# Substitutions in a minibinder against STER_0477

The target is the UPF0346 protein STER_0477 from *Streptococcus thermophilus*, and the starting design is a minibinder of 94 residues.

Target sequence: MRKSFYTWLMAQRNPKSNEPVAILADLAFEDSTFPKHTDDFEEVSRYLEDHASFSFNLGQFDQIWEDYLAH

Starting binder sequence: MKLSEKDRKKIINRLKSIIDFYEKYPRFEDFVEDIRELVRQIEEGELSDEDIVESAREVIREAEGKLALSFLPGAEIMQKRIKLFAEFLKKISQ

Predicted starting complex, target first:
């Protein structure tokens, strides 16, 4: 059974880090409507594309998702 | 059809995500340079809105073909990224 993306991402939180995964984790933590119970790339990506700031890099998100799948 | 400035920026960002993926592989250098030129043309206002959308669809078709013929790390995620990009283009074209 794979953890949800949100559950995995919260374990990556580090407010002192500049790593893309830590930045995304903080953004998701501060967003009460972030999808918390899914492991589906398209569902989370659609959410970010509809609600994320214009500055979050899609290539970095795709790499973060690859890291999620490896764990 | 008329693309908003926001839609043009979204198209550019999605094209850049495709660049980011394929630039890791020297064998796709020509494809990557074609996408970079498209981005430049969009940024410089050299293309009609119709040409922008059609050119982006062509990039999607070429990227799909390359993924089908190659065993690339991350291809499954890139296929999904491309699908989402195609959906976006369909939505703004209506």
């Amino acid at each position: 059974m794979r953890k949800s993306f949100y559950t995995w991402l919260m374990a990556q939180r580090n407010p002192k880090s500049n790593e893309p995964v830590a930045i995304l984790a903080d953004l998701a933590f501060e967003d009460s409507t972030f999808p918390k119970h899914t492991d589906d790339f398209e569902e989370v990506s659609r959410y970010l594309e509809d609600h994320a700031s214009f500055s979050f890099n899609l290539g970095q998100f795709d790499q973060i998702w690859e890291d999620y799948l490896a764990h | 059809m008329k693309l908003s400035e926001k839609d043009r920026k979204k198209i550019i960002n999605r094209l850049k995500s495709i660049i980011d993926f394929y630039e890791k592989y020297p064998r796709f250098e020509d494809f990557v340079e074609d996408i970079r030129e498209l981005v430049r043309q969009i940024e410089e206002g050299e293309l009609s809105d119709e040409d922008i959308v059609e050119s982006a669809r062509e990039v999607i078709r070429e990227a799909e073909g390359k993924l089908a013929l190659s065993f690339l790390p991350g291809a499954e995620i890139m296929q999904k990224r491309i699908k989402l990009f195609a959906e976006f283009l369909k939505k703004i074209s209506q």

The target site is mostly helical. Its hydrophobic residues, including Phe41, Leu58, Trp65 and Leu69, lie among the acidic Glu42, Glu49, Asp50, Asp62 and Glu66 and the basic Arg46. The binder meets this surface with helices 1 and 4. Below, residues numbered 40 to 70 are the target's, and all others are the binder's.

Nothing here has been assayed: every structure and every effect on binding is a model's prediction. Each trial alters the best design so far, called the parent.

## Trial 1: glutamate 76 to arginine, lysine 80 to arginine

Both substitutions fall in helix 4, where Lys80 rests against target Phe41 and Glu76 has no steady partner. The variant's predicted affinity sinks below the parent's.

Arg80 keeps the Phe41 contact and forms a salt bridge with target Asp40, while Arg76 remains unpaired. These contacts do not explain the decline.

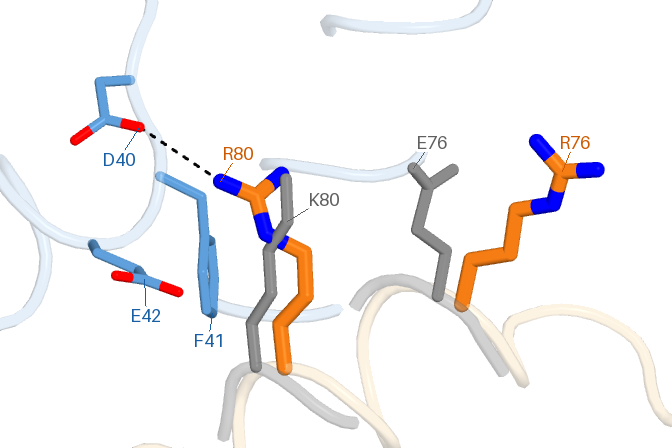
Lysine 80 to arginine and glutamate 76 to arginine are shown with target Asp40, Phe41 and Glu42, with old side chains gray, new ones orange and target residues blue. Only one of the repeated predictions is pictured each time, with dashes for its possible hydrogen bonds; some don't hold up in repeat predictions, and the text doesn't count them.

## Trial 2: serine 17 to alanine

Ser17, in helix 1, lies against target Leu58. Calculations indicate that alanine favors complex formation, and this variant becomes the parent.

Ala17 still meets Leu58, and binder Asn13 now joins it. Alanine probably helps because it favors a helix and places no hydroxyl beside the nonpolar leucine.

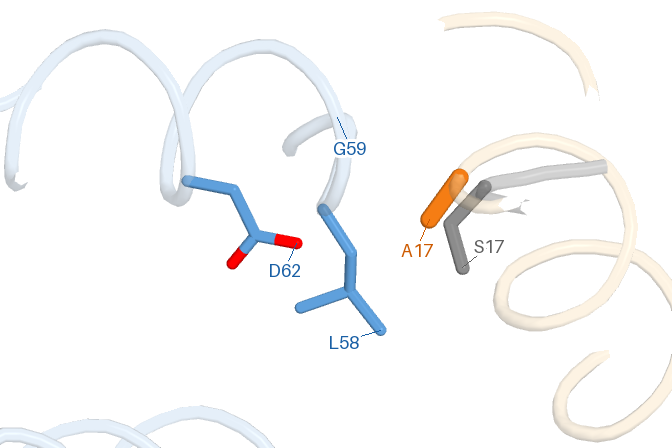
Serine 17 to alanine is shown with target Leu58, Gly59 and Asp62.

## Trial 3: arginine 14 to tyrosine, isoleucine 77 to glutamine, leucine 84 to valine

Arg14, in helix 1, pairs with target Glu49 and touches Leu58. In helix 4, Ile77 sits among target Phe41, Asp62, Trp65, Glu66 and Leu69, and Leu84 meets Glu42 and Arg46. If these substitutions were made, binding would be expected to suffer greatly.

Tyr14 trades the salt bridge for a hydrogen bond, Gln77 loses Leu69, and Val84 exchanges Arg46 for Phe41. Binder Glu87 also loses its bridge to Arg46. A polar amide among aromatic rings may be costly, though no single substitution can be blamed.

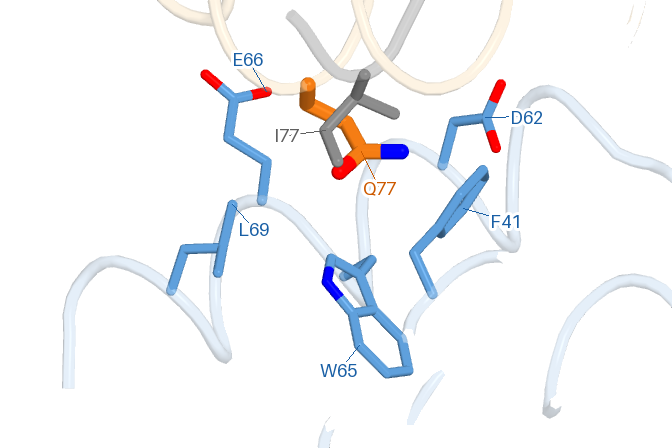
Isoleucine 77 to glutamine is shown with target Phe41, Asp62, Trp65, Glu66 and Leu69.

## Trial 4: arginine 14 to histidine, isoleucine 77 to valine, phenylalanine 88 to leucine

Arg14 and Ile77 start with the same partners as before, and Phe88, in helix 4, has no steady target contact. With these substitutions, the binder is predicted to grip the target better, and all three are carried forward.

His14 hydrogen bonds to target Glu49 and still touches Leu58. Val77 keeps the isoleucine's neighbors except Leu69, and Leu88 stays off the interface. Glu49 loses its salt bridges to positions 14 and 81, while binder Lys10 gains one to target Asp50. Valine may suit the aromatic patch better than glutamine, but the gain belongs to the combination.

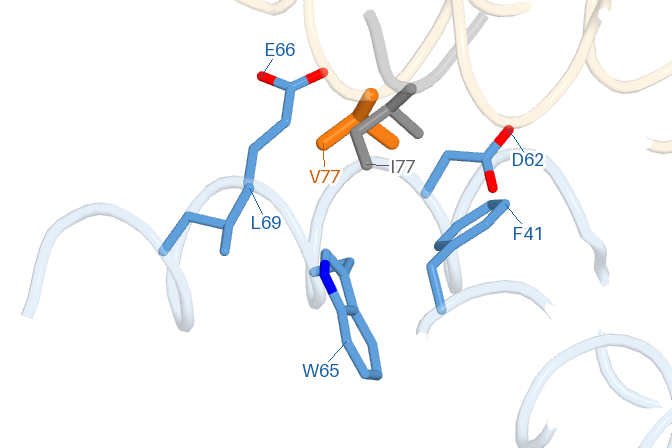
Isoleucine 77 to valine is shown with target Phe41, Asp62, Trp65, Glu66 and Leu69.

## Trial 5: aspartate 20 to alanine, glycine 74 to lysine, valine 77 to proline

Asp20, in helix 1, meets target Gly59, the loop residue Gly74 grazes Glu66, and Val77 occupies the aromatic patch. Predicted affinity for the target worsens.

Ala20 only brushes Gly59, Lys74 leans on Glu66, and Pro77 exchanges Asp62 for Leu69. Binder Lys24 gains a salt bridge to Glu66 as Lys83 loses one to Glu42. Proline, which lacks a backbone amide hydrogen, may disturb helix 4, although this trial does not isolate it.

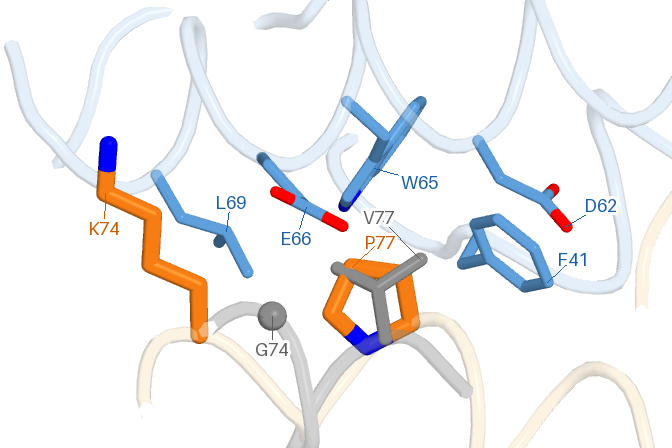
Valine 77 to proline and glycine 74 to lysine are shown with target Phe41, Asp62, Trp65, Glu66 and Leu69.

## Trial 6: arginine 81 to lysine, glutamate 87 to serine

In helix 4, Arg81 lies against target Phe41 and Leu58, hydrogen bonds to Ser45 and forms a salt bridge with Asp62. Glu87 pairs with target Arg46. The variant's computed affinity falls far below the parent's.

No reliable bound arrangement emerges, so new contacts cannot be assigned. Lysine preserves the charge but may be unable to replace arginine's broad, hydrogen-bonding guanidinium group. The serine could also contribute.

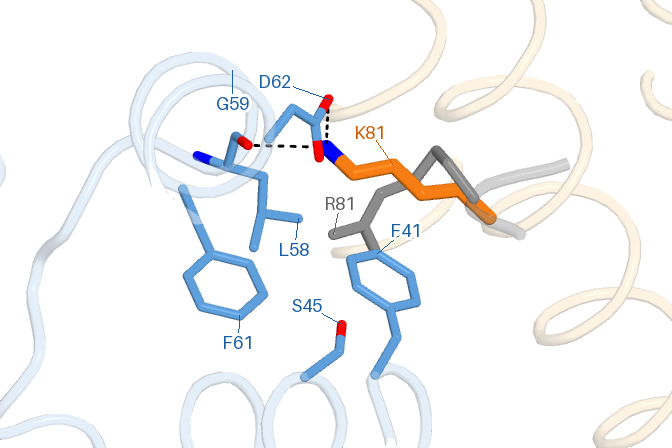
Arginine 81 to lysine is shown with target Phe41, Ser45, Leu58 and Asp62.

## Trial 7: arginine 27 to glutamate, glutamate 87 to lysine

Arg27 sits in a loop without steady target contact. Glu87, although paired with target Arg46, is close to the like charge of Glu42. The calculations indicate that these substitutions favor complex formation, and both enter the parent.

Lys87 forms a salt bridge with Glu42, taking over from binder Lys83, and Glu27 finds no partner. Turning repulsion into attraction is a likely reason, though an effect of position 27 cannot be excluded.

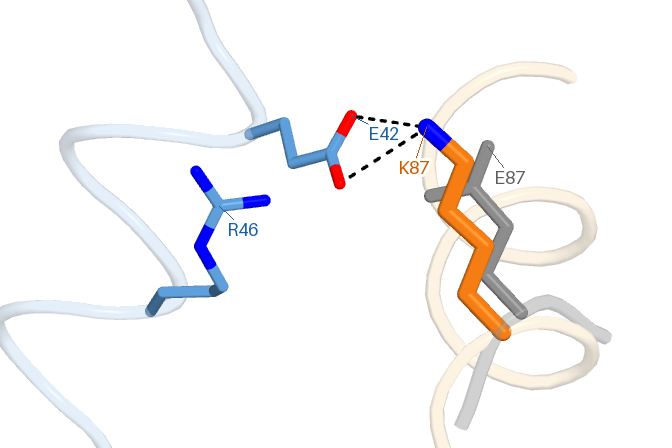
Glutamate 87 to lysine is shown with target Glu42 and Arg46.

## Trial 8: aspartate 20 to serine

Asp20 rests on target Gly59. If serine replaced it, binding would be expected to stay about the same, so the parent is retained.

Ser20 only skims target Asn57 and Gly59, which suggests that the aspartate's contact contributes little.

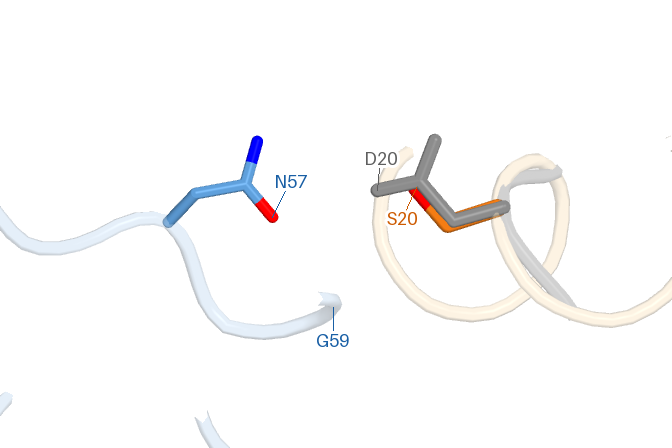
Aspartate 20 to serine is shown with target Asn57 and Gly59.

## Trial 9: asparagine 13 to isoleucine, alanine 17 to histidine

Asn13 and Ala17, a turn apart in helix 1, both touch target Leu58. With these substitutions, the modelled binder grips the target far less well.

Both new residues reach Leu58, and His17 adds a hydrogen bond to target Asp62. However, binder His14 loses Glu49, and Lys10 loses its bridge to Asp50. Extra bulk at either position may displace helix 1, costing more than the new bond provides.

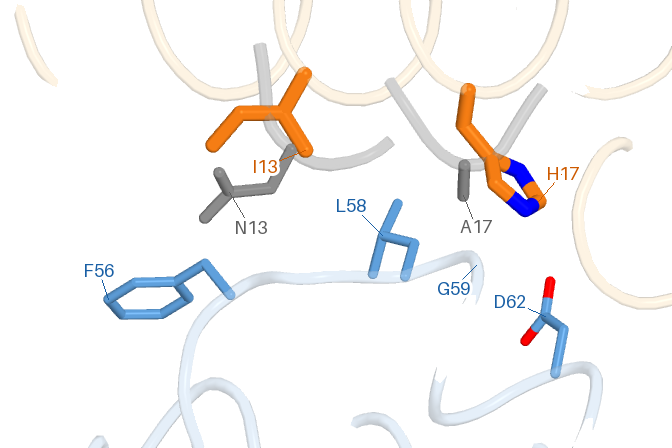
Alanine 17 to histidine and asparagine 13 to isoleucine are shown with target Phe56, Leu58, Gly59 and Asp62.

## Trial 10: lysine 24 to glutamate, glutamate 76 to isoleucine

Lys24, in helix 1, grazes target Gln63 and Glu66, and in this parent Glu76 lies against Leu69. Predicted affinity is maintained, and the parent stays.

Glu24 just reaches Gln63, and Ile76 only brushes Leu69. Both positions appear peripheral, although opposing effects could cancel.

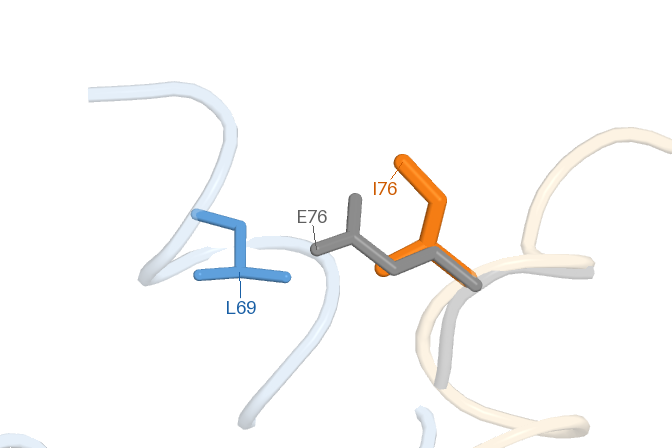
Glutamate 76 to isoleucine is shown with target Leu69.

## Trial 11: valine 77 to proline

Val77 contacts target Phe41, Asp62, Trp65 and Glu66. The proline variant's predicted affinity drops below the parent's.

Pro77 gains Leu69 but loses Phe41, and the backbone of binder Gly74 hydrogen bonds to Glu66. Proline is now unfavorable on its own. Since it keeps Phe41 in trial 5, backbone strain is a more consistent explanation than that lost contact.

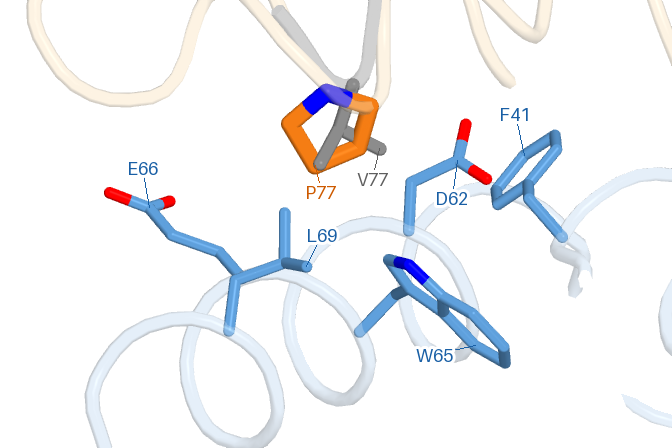
Valine 77 to proline is shown with target Phe41, Asp62, Trp65, Glu66 and Leu69.

## Trial 12: phenylalanine 21 to leucine, leucine 84 to glutamine

Phe21, in helix 1, lightly touches target Glu66, while Leu84 lies against Glu42 and Arg46. Calculations indicate that this pair disfavors complex formation.

Leu21 remains marginal, and Gln84 gives up Arg46 while hydrogen bonding to target Ser45. Binder Lys24 gains polar contacts with Gln63 and Glu66, but Val77 loses Phe41 and Trp65. The new polar bonds probably fail to repay the lost hydrophobic packing.

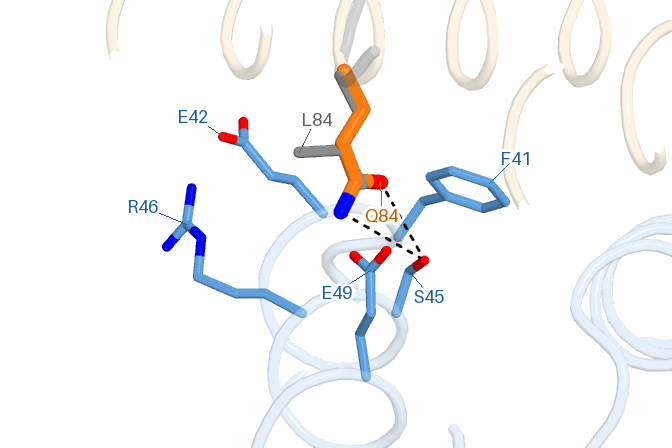
Leucine 84 to glutamine is shown with target Phe41, Glu42, Ser45, Arg46 and Glu49.

## Trial 13: lysine 10 to tyrosine, arginine 81 to isoleucine

Lys10, in helix 1, pairs with target Asp50, and Arg81 with Asp62. If both were replaced in this way, binding would be severely compromised, according to the prediction.

The variant cannot be placed on the target with confidence. Neither new side chain is positively charged, so the loss of both salt bridges is a plausible cause.

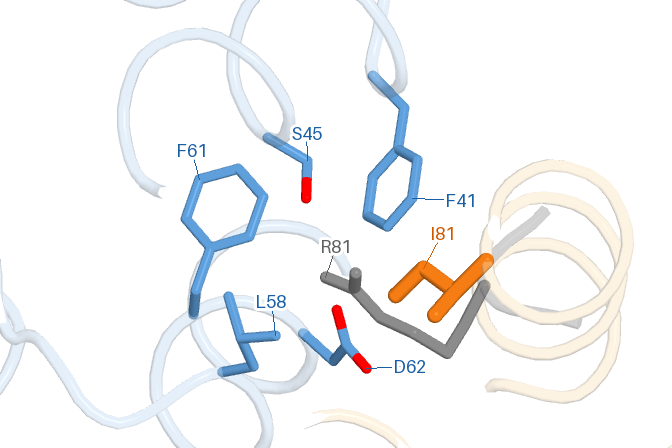
Arginine 81 to isoleucine, laid onto the parent's pose, is shown with target Phe41, Ser45, Leu58 and Asp62.

## Trial 14: phenylalanine 21 to tyrosine, glutamate 76 to alanine, arginine 81 to leucine

Phe21 skims target Glu66, Glu76 meets Leu69, and Arg81 spans Phe41, Ser45, Leu58 and Asp62. With these substitutions, the binder's predicted grip is far weaker.

The bound geometry is again uncertain. Leucine could offer nonpolar packing but cannot bond to Ser45 or Asp62, making position 81 the likeliest cause.

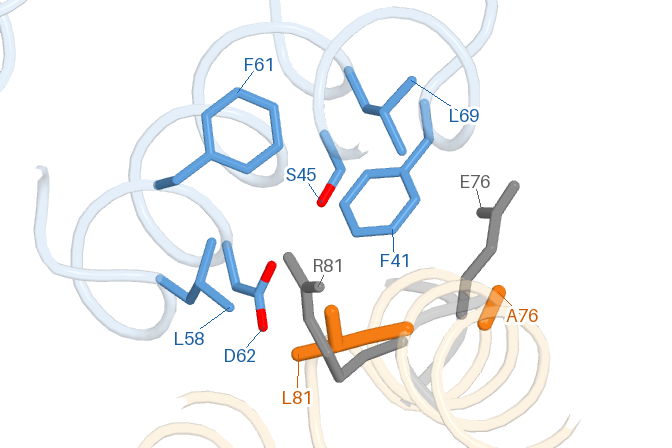
Arginine 81 to leucine and glutamate 76 to alanine, laid onto the parent's pose, are shown with target Phe41, Ser45, Leu58, Asp62 and Leu69.

## Trial 15: aspartate 20 to glutamate

This substitution lengthens the acidic side chain beside target Gly59. Computed affinity holds steady, and the parent is kept.

Glu20 hydrogen bonds to Asn57 in a target loop. Such a bond at the interface edge may merely replace one with water.

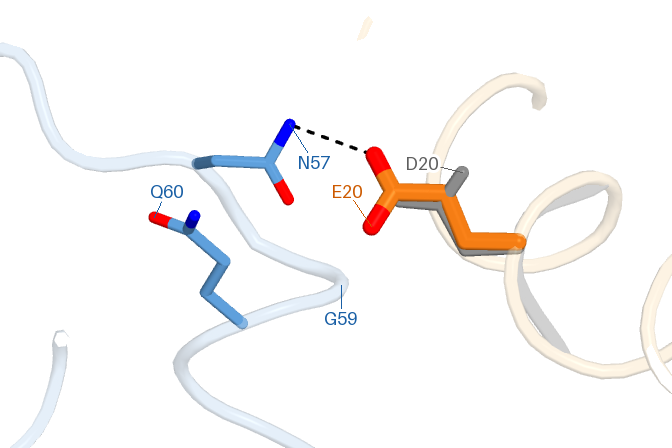
Aspartate 20 to glutamate is shown with target Asn57, Gly59 and Gln60.

## Trial 16: glycine 74 to lysine

Gly74 makes glancing contact with target Glu66. The lysine variant's affinity is predicted to stay level with the parent's, and glycine remains.

Lys74 also just grazes Glu66, forming no salt bridge, which probably explains why the added charge brings no benefit.

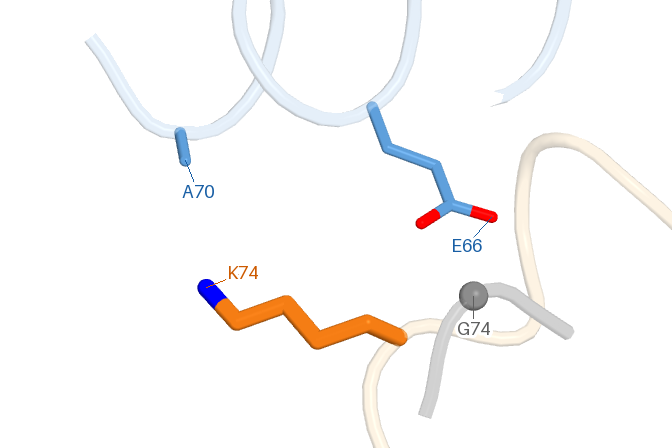
Glycine 74 to lysine is shown with target Glu66 and Ala70.

## Trial 17: arginine 81 to glutamine, lysine 87 to proline

Arg81 and Lys87 tie helix 4 to target Asp62 and Glu42, respectively. Calculations indicate that these substitutions strongly disfavor complex formation.

No dependable structure of the complex results. Both positive charges disappear and proline may distort the helix, so either substitution could be responsible.

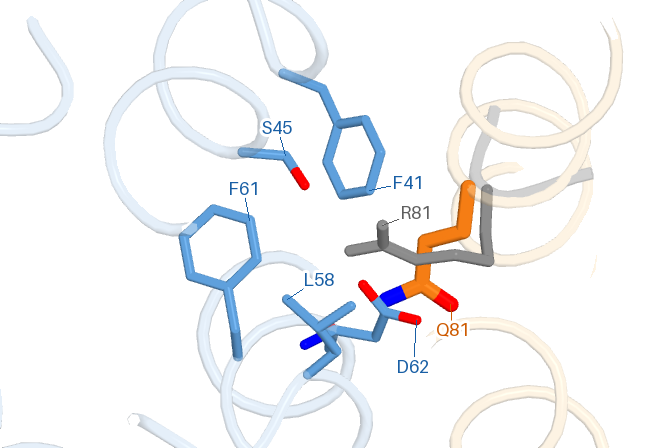
Arginine 81 to glutamine, laid onto the parent's pose, is shown with target Phe41, Ser45, Leu58 and Asp62.

## The final design

The best design is the variant from trial 7, predicted to bind far better than the start, with a confidently modelled interface. It carries arginine 14 to histidine, serine 17 to alanine, arginine 27 to glutamate, isoleucine 77 to valine, glutamate 87 to lysine and phenylalanine 88 to leucine.

Final binder sequence: MKLSEKDRKKIINHLKAIIDFYEKYPEFEDFVEDIRELVRQIEEGELSDEDIVESAREVIREAEGKLALSFLPGAEVMQKRIKLFAKLLKKISQ

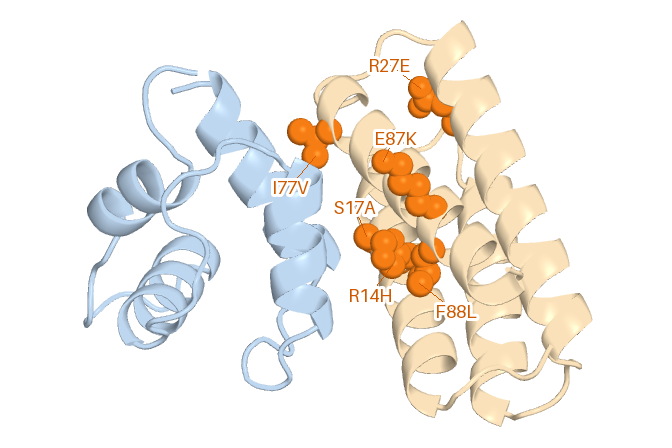
The final complex is shown with the target pale blue, the binder pale orange and side chains that differ from the start as orange spheres.

## What this target wants from a binder

On binder helix 4, the predictions favor arginine at 81, where it combines packing against target Phe41 and Leu58 with bonds to Ser45 and Asp62. Every variant lacking it fares far worse, although each also carries another substitution. Around it, they favor a compact hydrophobic residue such as valine at 77 against target Phe41 and Trp65, leucine at 84, and lysine at 87 facing target Glu42. These preferences rest largely on combined substitutions.

On helix 1, they favor a small alanine at 17 against target Leu58, the only gain traced to a single substitution. The best design also has Asn13 beside Leu58, His14 bonded to Glu49 and Lys10 paired with Asp50. Positions 20 and 74, and probably 24 and 76, tolerate some change without predicted benefit.

The predictions argue against replacing Arg81 or placing proline at 77 and, less directly, against glutamine at 77 or 84 and added bulk at 13 and 17. Several poorer variants gain a hydrogen bond or salt bridge, so a new bond should always be weighed against what the rest of the interface loses.